Engineer: The target is an Actinomycetota protein of the glyoxalase/bleomycin resistance protein/dioxygenase superfamily: MENEDLFTCIDHVAYACPDADEAAKFYIETFGWHEIHREENPEQGILEIMMAPAAELTPDMTQVQMISPISETSTTAKWLEQHNGRAGLHHMAWRVDDIDAVSATLRERGVRLLYDEPKIGTGGNRINFMHPKSGRGVLIELTQYPKNA

The starting design is a 92-residue minibinder: SEEEKKKIEEMIELIKEAKEKYGGKLNAREQKVLKSALKVVKEAGEASLVDGDPLKKGLVKSAAQEVIYMLMISIPSDEAEEIIDKLFDYLQ

Co-folded model of the target and the binder:
């Protein structure tokens, strides 16, 4: 059996919450975390804030992604409603250097992926998603950073 | 073929089931995704049975992927797993 390391790191853990600004401020003031990036995603109606435990990122440093709705029609607003209004783990993203090669290997191992070809996600990343059973109860995103960003 | 016709009919019923089960849990944009996907599967899917057009079959697959994506990001991960699993079978 060929057994190569497929993933470089956990890129981020996504945390859905009522107010990403408030959550980010709490992380900064209480835990000393740093805000790295923020972006509104109008297609999904959300605010995304990327947080890291250090101001200077190392290549494999895992980030926390805080997601909150910016409108009542946001997908995150409905997710929170169904989660009893409480914040919680939304998904995890695993970073890969070559999503096409990793996807081929995962498919050979019986992992089903949502898209035949990766889609463009936040920040221009190439992304895909695993079937929920392969994520063992967690929604798993595969993400590749742009090569010439 | 009769196998392809059954596949399209089953996909239509799965999307209708998702709409019935989760429609009250989904916002208007998400409900529009389900409605649009049903329209694509019915129109492009039924037309593809007549002409065998691979572009129409690709549209049906894309519509199913949109439904799966929407369910995965909008519903807690274990709640919609059964319908998602069945829809994934039609992507193969």
């Amino acid at each position: 059996m060929e057994n190569e390391d497929l993933f470089t790191c956990i890129d981020h853990v996504a945390y859905a919450c009522p107010d990403a600004d408030e959550a980010a401020k709490f992380y900064i003031e209480t835990f000393g975390w740093h805000e790295i990036h923020r972006e509104e995603n109008p297609e999904q109606g959300i605010l995304e804030i990327m947080m890291a435990p250090a101001a200077e990122l190392t290549p494999d440093m895992t980030q926390v992604q805080m997601i909150s709705p910016i409108s009542e029609t946001s997908t995150t607003a409905k997710w929170l409603e169904q989660h009893n209004g409480r914040a919680g783990l939304h998904h995890m993203a695993w970073r890969v250097d070559d999503i096409d090669a990793v996807s081929a290997t995962l498919r050979e191992r019986g992992v089903r992926l949502l898209y035949d070809e990766p889609k463009i996600g936040t920040g221009g990343n190439r992304i895909n998603f695993m079937h929920p059973k392969s994520g063992r109860g967690v929604l798993i995103e595969l993400t590749q950073y742009p090569k010439n960003a | 073929s009769e196998e392809e016709k059954k596949k399209i009919e089953e996909m239509i019923e799965l999307i209708k089931e998702a709409k019935e089960k989760y429609g009250g849990k989904l916002n208007a944009r998400e409900q529009k995704v389900l409605k649009s996907a049903l329209k694509v599967v019915k129109e492009a899917g039924e037309a593809s049975l007549v002409d065998g057009d691979p572009l129409k079959k690709g549209l049906v697959k894309s519509a199913a992927q949109e439904v799966i994506y929407m369910l995965m990001i909008s519903i807690p991960s274990d709640e919609a797993e059964e319908i998602i699993d069945k829809l994934f079978d039609y992507l193969q």

How does it sit?

Analyst: Binder helices 3 and 4 cover the target's L114, F129, P132 and L139, with salt bridges to R112, D116 and K133. The start of helix 2 and the preceding loop reach the target's E43, T73, T75 and Q82. All structures and binding effects here are computed estimates, untested by experiment.

Engineer: What happens with N27L and I73S?

Analyst: Binder loop residue N27 hydrogen-bonds to the backbone of target T73, while I73 in helix 3 bonds through its backbone to target H90. Predicted affinity decreases, so the starting design remains the template for further edits. The mutant has no reliable placement, perhaps partly because leucine cannot make asparagine's hydrogen bond.

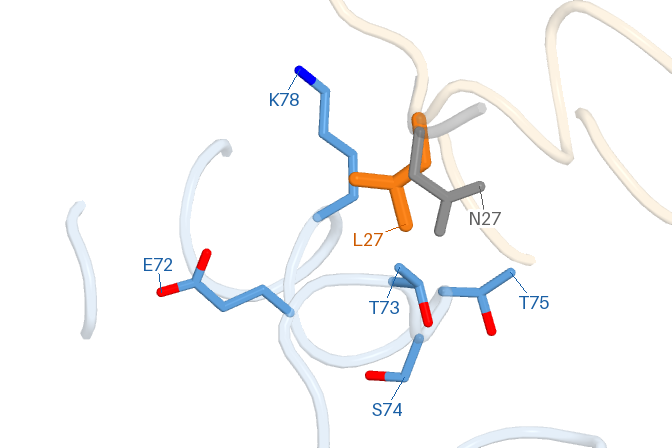
N27L near target T73 and T75, with the old side chain gray, the new one orange and target residues blue. Each close-up shows one of several predicted models, with close polar atoms joined by dashes; the text goes by what most predictions agree on, which may be fewer bonds.

Engineer: And Q65I with Y69M, in helix 3?

Analyst: Q65 bonds to the backbone of target L114 and touches Y115; Y69 lies against L114 and F129. This mutant scores below the template. Its binding geometry is uncertain, though isoleucine's lack of a hydrogen-bonding amide could contribute.

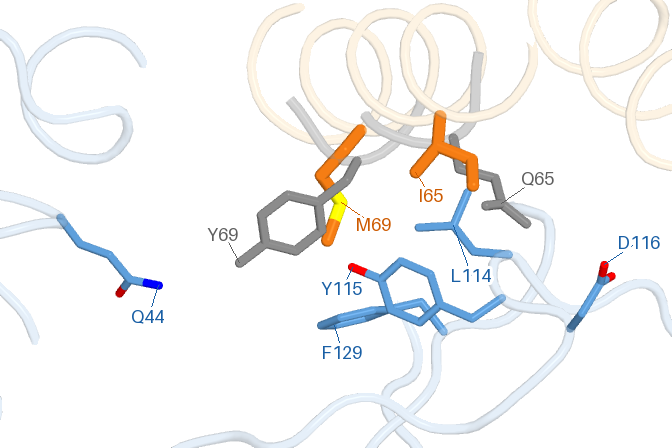
Q65I and Y69M beside target L114, Y115 and F129.

Engineer: What about K25R and Y69L?

Analyst: Loop residue K25 touches target Q82, and Y69 covers L114 and F129. The pair is predicted to be tolerated, with about equal affinity, and the template stays. R25 only grazes target K78 and Q82. L69 keeps both of tyrosine's partners, suggesting the ring is dispensable.

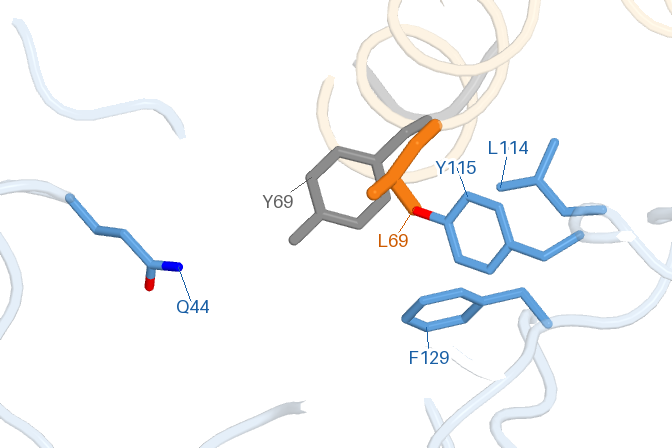
Y69L with target L114 and F129.

Engineer: How do R29K and L59Q fare?

Analyst: R29 in helix 2 makes a salt bridge to target E43 and bonds to its backbone; L59 in helix 3 has no lasting target contact. Predicted affinity increases, and this mutant becomes the template. K29 only brushes target E43 and Q59 gains no steady partner, so the contacts don't explain the gain.

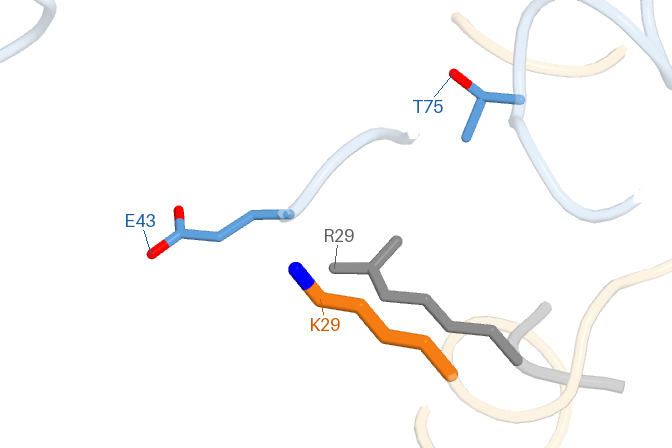
R29K near target E43 and T75.

Engineer: What do P76W and D85T do?

Analyst: P76, in the loop after helix 3, now rests against target W79, Q82 and H83. D85 in helix 4 pairs with target R112 and K133 and hydrogen-bonds to H131. The mutant is expected to be a weaker binder. W76 moves to target P132 and G137 through L139, while T85 merely touches H131. Either the displaced loop contacts or the lost salt bridges could be responsible.

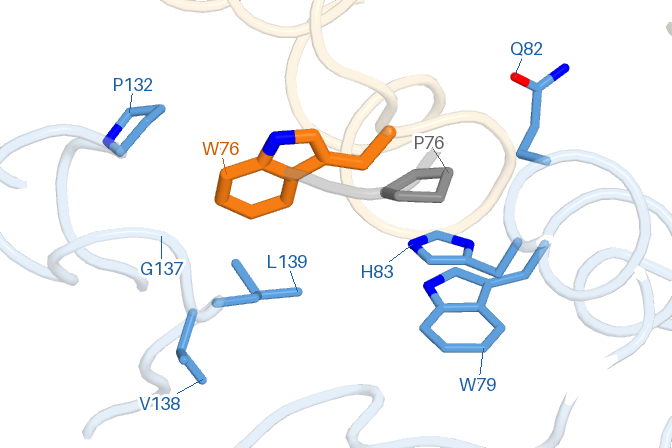
P76W among target W79, Q82, H83, P132 and V138.

Engineer: Suppose the edits are N27Y and Q65M?

Analyst: N27 and Q65 hydrogen-bond to the target backbone at T73 and L114, respectively. Predicted affinity decreases sharply, and no dependable complex emerges. Both amides may help position the binder, but their effects aren't separated here.

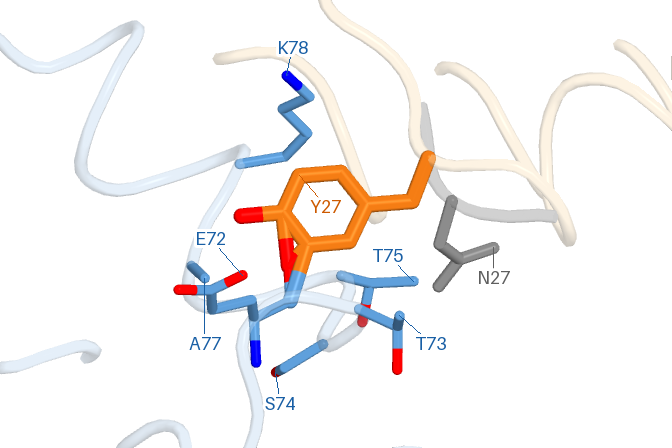
N27Y beside target T73, T75 and K78.

Engineer: And I68R with I84V?

Analyst: I68 in helix 3 meets target L114, and I84 in helix 4 meets target P132. The pair is predicted to be very damaging. The new contacts are uncertain, but burying a charge against leucine is plausibly costly, and valine offers less surface for packing.

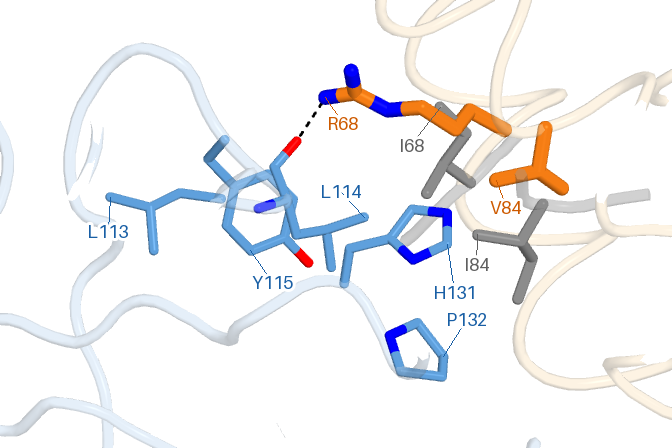
I68R and I84V with target L114 and P132.

Engineer: What about S74L and P76I?

Analyst: Binder S74, ending helix 3, shares a backbone-to-backbone hydrogen bond with target W79, which P76 also touches. The mutant scores far below the template and cannot be placed with confidence. This turn may need a small residue followed closely by a rigid one.

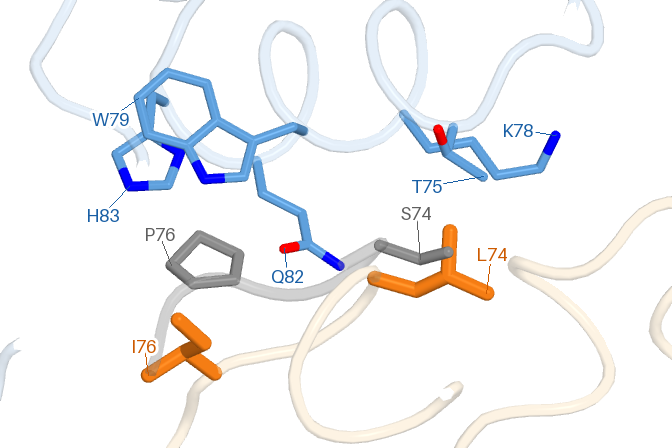
S74L and P76I near target T75, W79, Q82 and H83.

Engineer: How about K61H and I73F?

Analyst: K61 in helix 3 forms a salt bridge with target D116; I73 touches target T75 and bonds to H90. These edits are expected to reduce affinity greatly. H61 trades the salt bridge for a hydrogen bond. F73 reaches target H90, F129 and L139 but loses its backbone bond, and P76 leaves target W79. The added packing apparently cannot offset those losses.

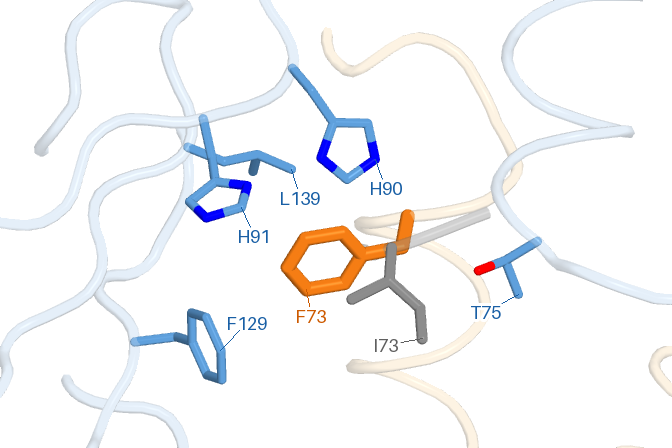
I73F among target T75, H90, F129 and L139.

Engineer: What follows from K25I and E43D on the binder?

Analyst: K25 now bonds through its backbone to target K78, while the binder's E43, in helix 2, has no persistent target partner. The mutant scores above the template and replaces it. I25 lies against target K78 and Q82, and D43 stays unengaged. Binder M72 and L91 also gain contacts with target F129 and L114, respectively. Better nonpolar packing may explain it, though neither edit is isolated.

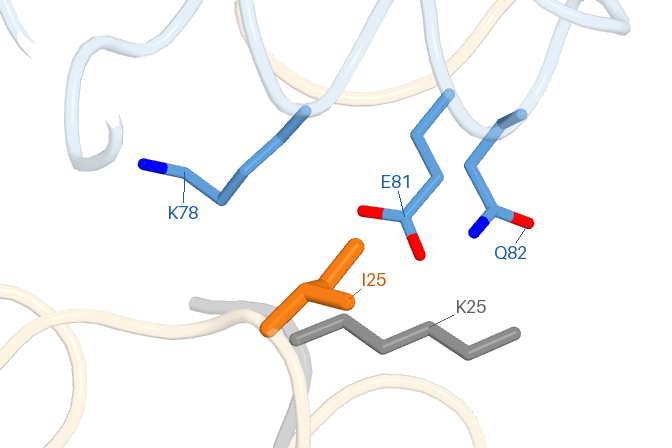
K25I beside target K78, E81 and Q82.

Engineer: And K61R with M72V?

Analyst: K61 pairs with target D116, and M72 in helix 3 reaches target F129 and L139. A much weaker binder is expected, with no trustworthy pose. Arginine keeps the charge, so the short, branched valine is a reasonable suspect, but either edit could matter.

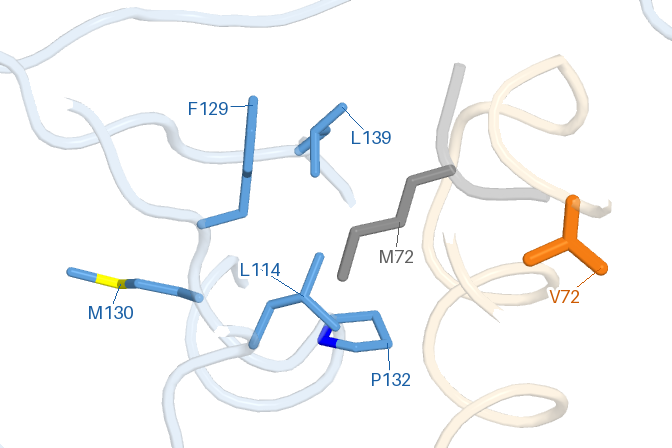
M72V laid onto the earlier design's pose, near target F129 and L139.

Engineer: What happens with I25W and P76M?

Analyst: I25 contacts target K78 and Q82, and P76 contacts W79, Q82 and H83. Predicted affinity decreases steeply. W25 keeps its partners and adds target E81, whereas M76 abandons proline's site for target P132. Binder L91 also loses target L114, so the interface may be shifting unfavorably.

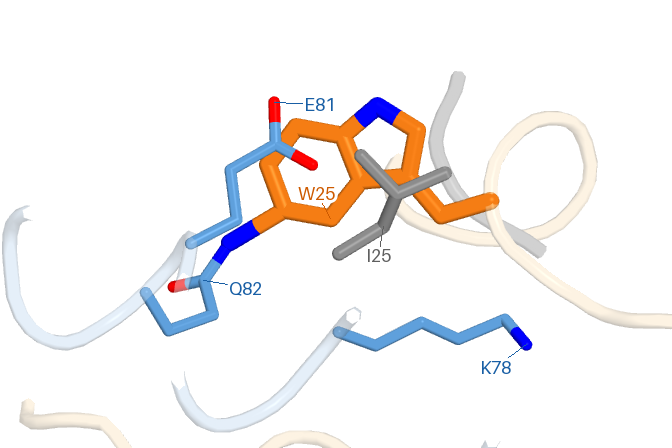
I25W with target K78, E81 and Q82.

Engineer: How do E30Q and I73H compare?

Analyst: E30 in helix 2 has a salt bridge to target K78; I73 touches target T75 and bonds to H90. The mutant scores below the template. Q30 only skims T75, and H73 turns to target F129 without the H90 bond. Losing either polar link could explain the decline.

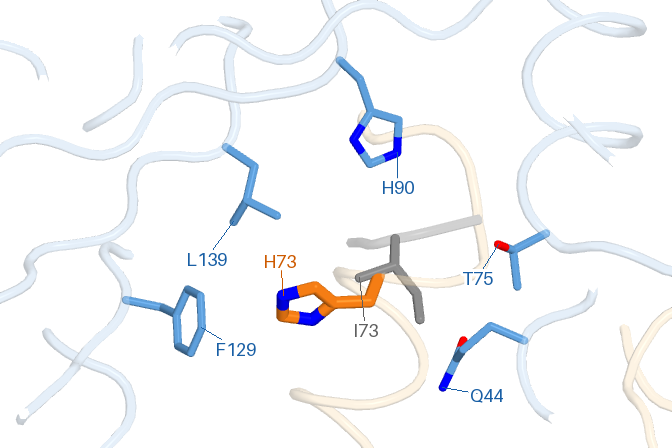
I73H near target T75, H90 and F129.

Engineer: What about I68K and S74K?

Analyst: I68 sits against target L114, and binder S74 bonds to the backbone of target W79. The edits are predicted to be severely damaging, and the binding arrangement is unresolved. One lysine may dislike its nonpolar neighbor, while the other could be crowded or repelled near target K78.

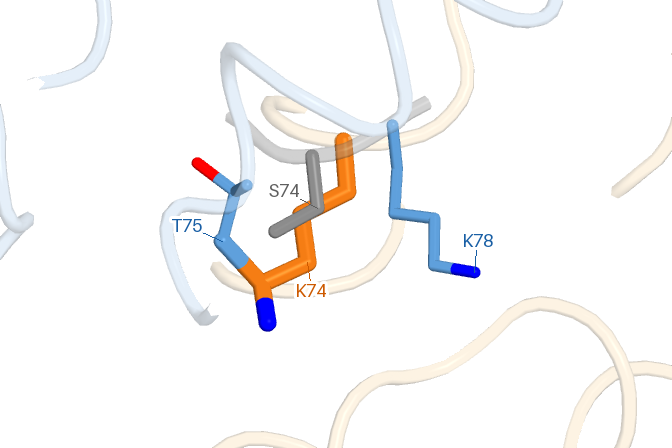
S74K beside target T75 and K78.

Engineer: And P76K with E81M?

Analyst: P76 rests on target W79, Q82 and H83; binder E81, in helix 4, touches target P132 and K133. These edits are expected to reduce affinity. M81 keeps both partners, but K76 retains only H83, again suggesting that proline fits this loop.

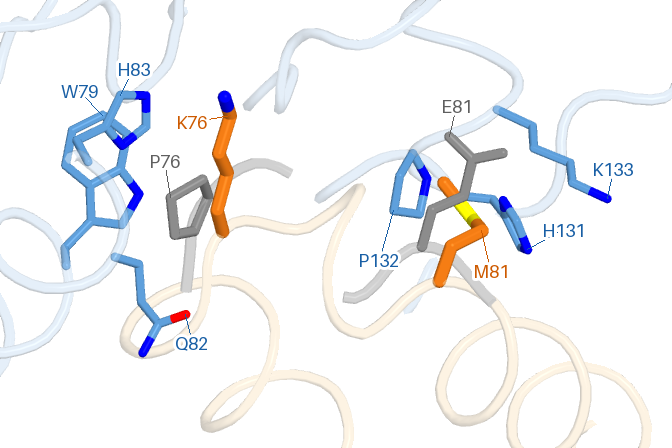
P76K and E81M with target W79, H83, P132 and K133.

Engineer: What do Y22L and S77L do?

Analyst: Y22 in helix 1 grazes target Q82, and S77, starting helix 4, touches target V138. The mutant is expected to be a much stronger binder and becomes the template. L22 only brushes target K78, but L77 spreads across target P132, G137, V138 and L139. Leucine probably suits that nonpolar patch better than serine. The credit may be shared, since binder K21 gains a backbone bond to target Q82 and I25 shifts onto target T73.

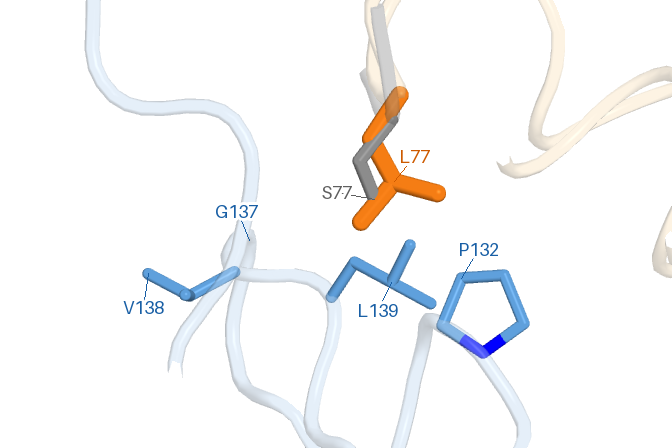
S77L among target P132, G137, V138 and L139.

Engineer: How about L22I and S74Y?

Analyst: L22 lightly touches target K78; binder S74 now contacts target T75 as well as bonding to W79. Predicted affinity decreases. I22 remains peripheral and Y74 keeps serine's contacts, but binder I25 loses target T73, and I73 loses target Q44. The larger ring may nudge its neighbors out of place.

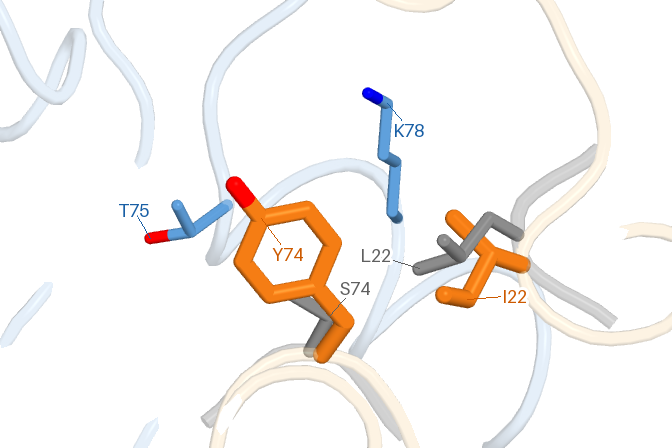
S74Y and L22I near target T75 and K78.

Engineer: And N27Q with I84F?

Analyst: N27 bonds to the backbone of target T73, and I84 meets target P132. This mutant scores far below the template. Q27 touches T73 without the bond. F84 keeps P132, but binder E81 and D85 lose packing against target P132 and H131, respectively. Glutamine may be too long, and phenylalanine too bulky.

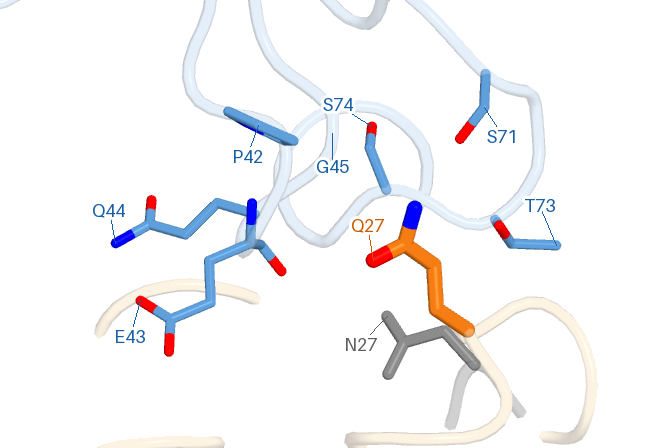
N27Q beside target E43, Q44 and T73.

Engineer: Which design comes out best overall?

Analyst: The one carrying Y22L, K25I, R29K, E43D, L59Q and S77L, with predicted affinity far above the start: SEEEKKKIEEMIELIKEAKEKLGGILNAKEQKVLKSALKVVKDAGEASLVDGDPLKKGQVKSAAQEVIYMLMISIPLDEAEEIIDKLFDYLQ

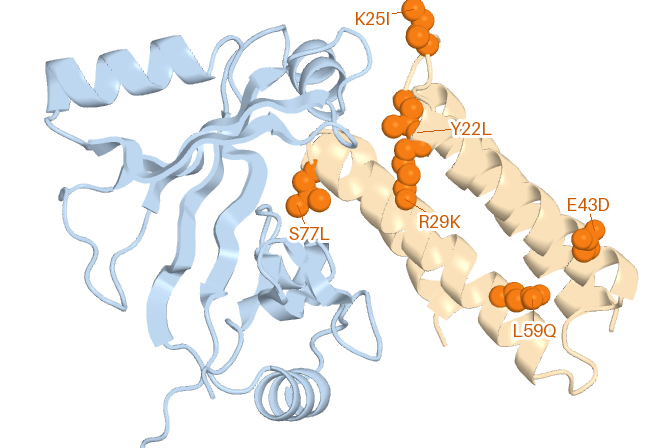
The final complex, with the target pale blue, the binder pale orange and side chains that differ from the start as orange spheres.

Engineer: So what does this target want from a binder?

Analyst: The predictions favor nonpolar coverage of target L114, F129, P132 and L139 by binder I68, M72, L77, I84 and F88, with tyrosine or leucine at 69 and isoleucine at 25 farther out. They also favor the amides of N27 and Q65 against the target backbone, and salt bridges from binder E30, K61 and D85 to target K78, D116 and R112.

Around the end of helix 3, they favor keeping binder I73, small S74 and rigid P76, since every mutant replacing one scores lower. They argue against a positive charge at 68, a shortened side chain at 72 and extra bulk at 27 or 74. Because the edits come in pairs, each single-position preference remains an inference.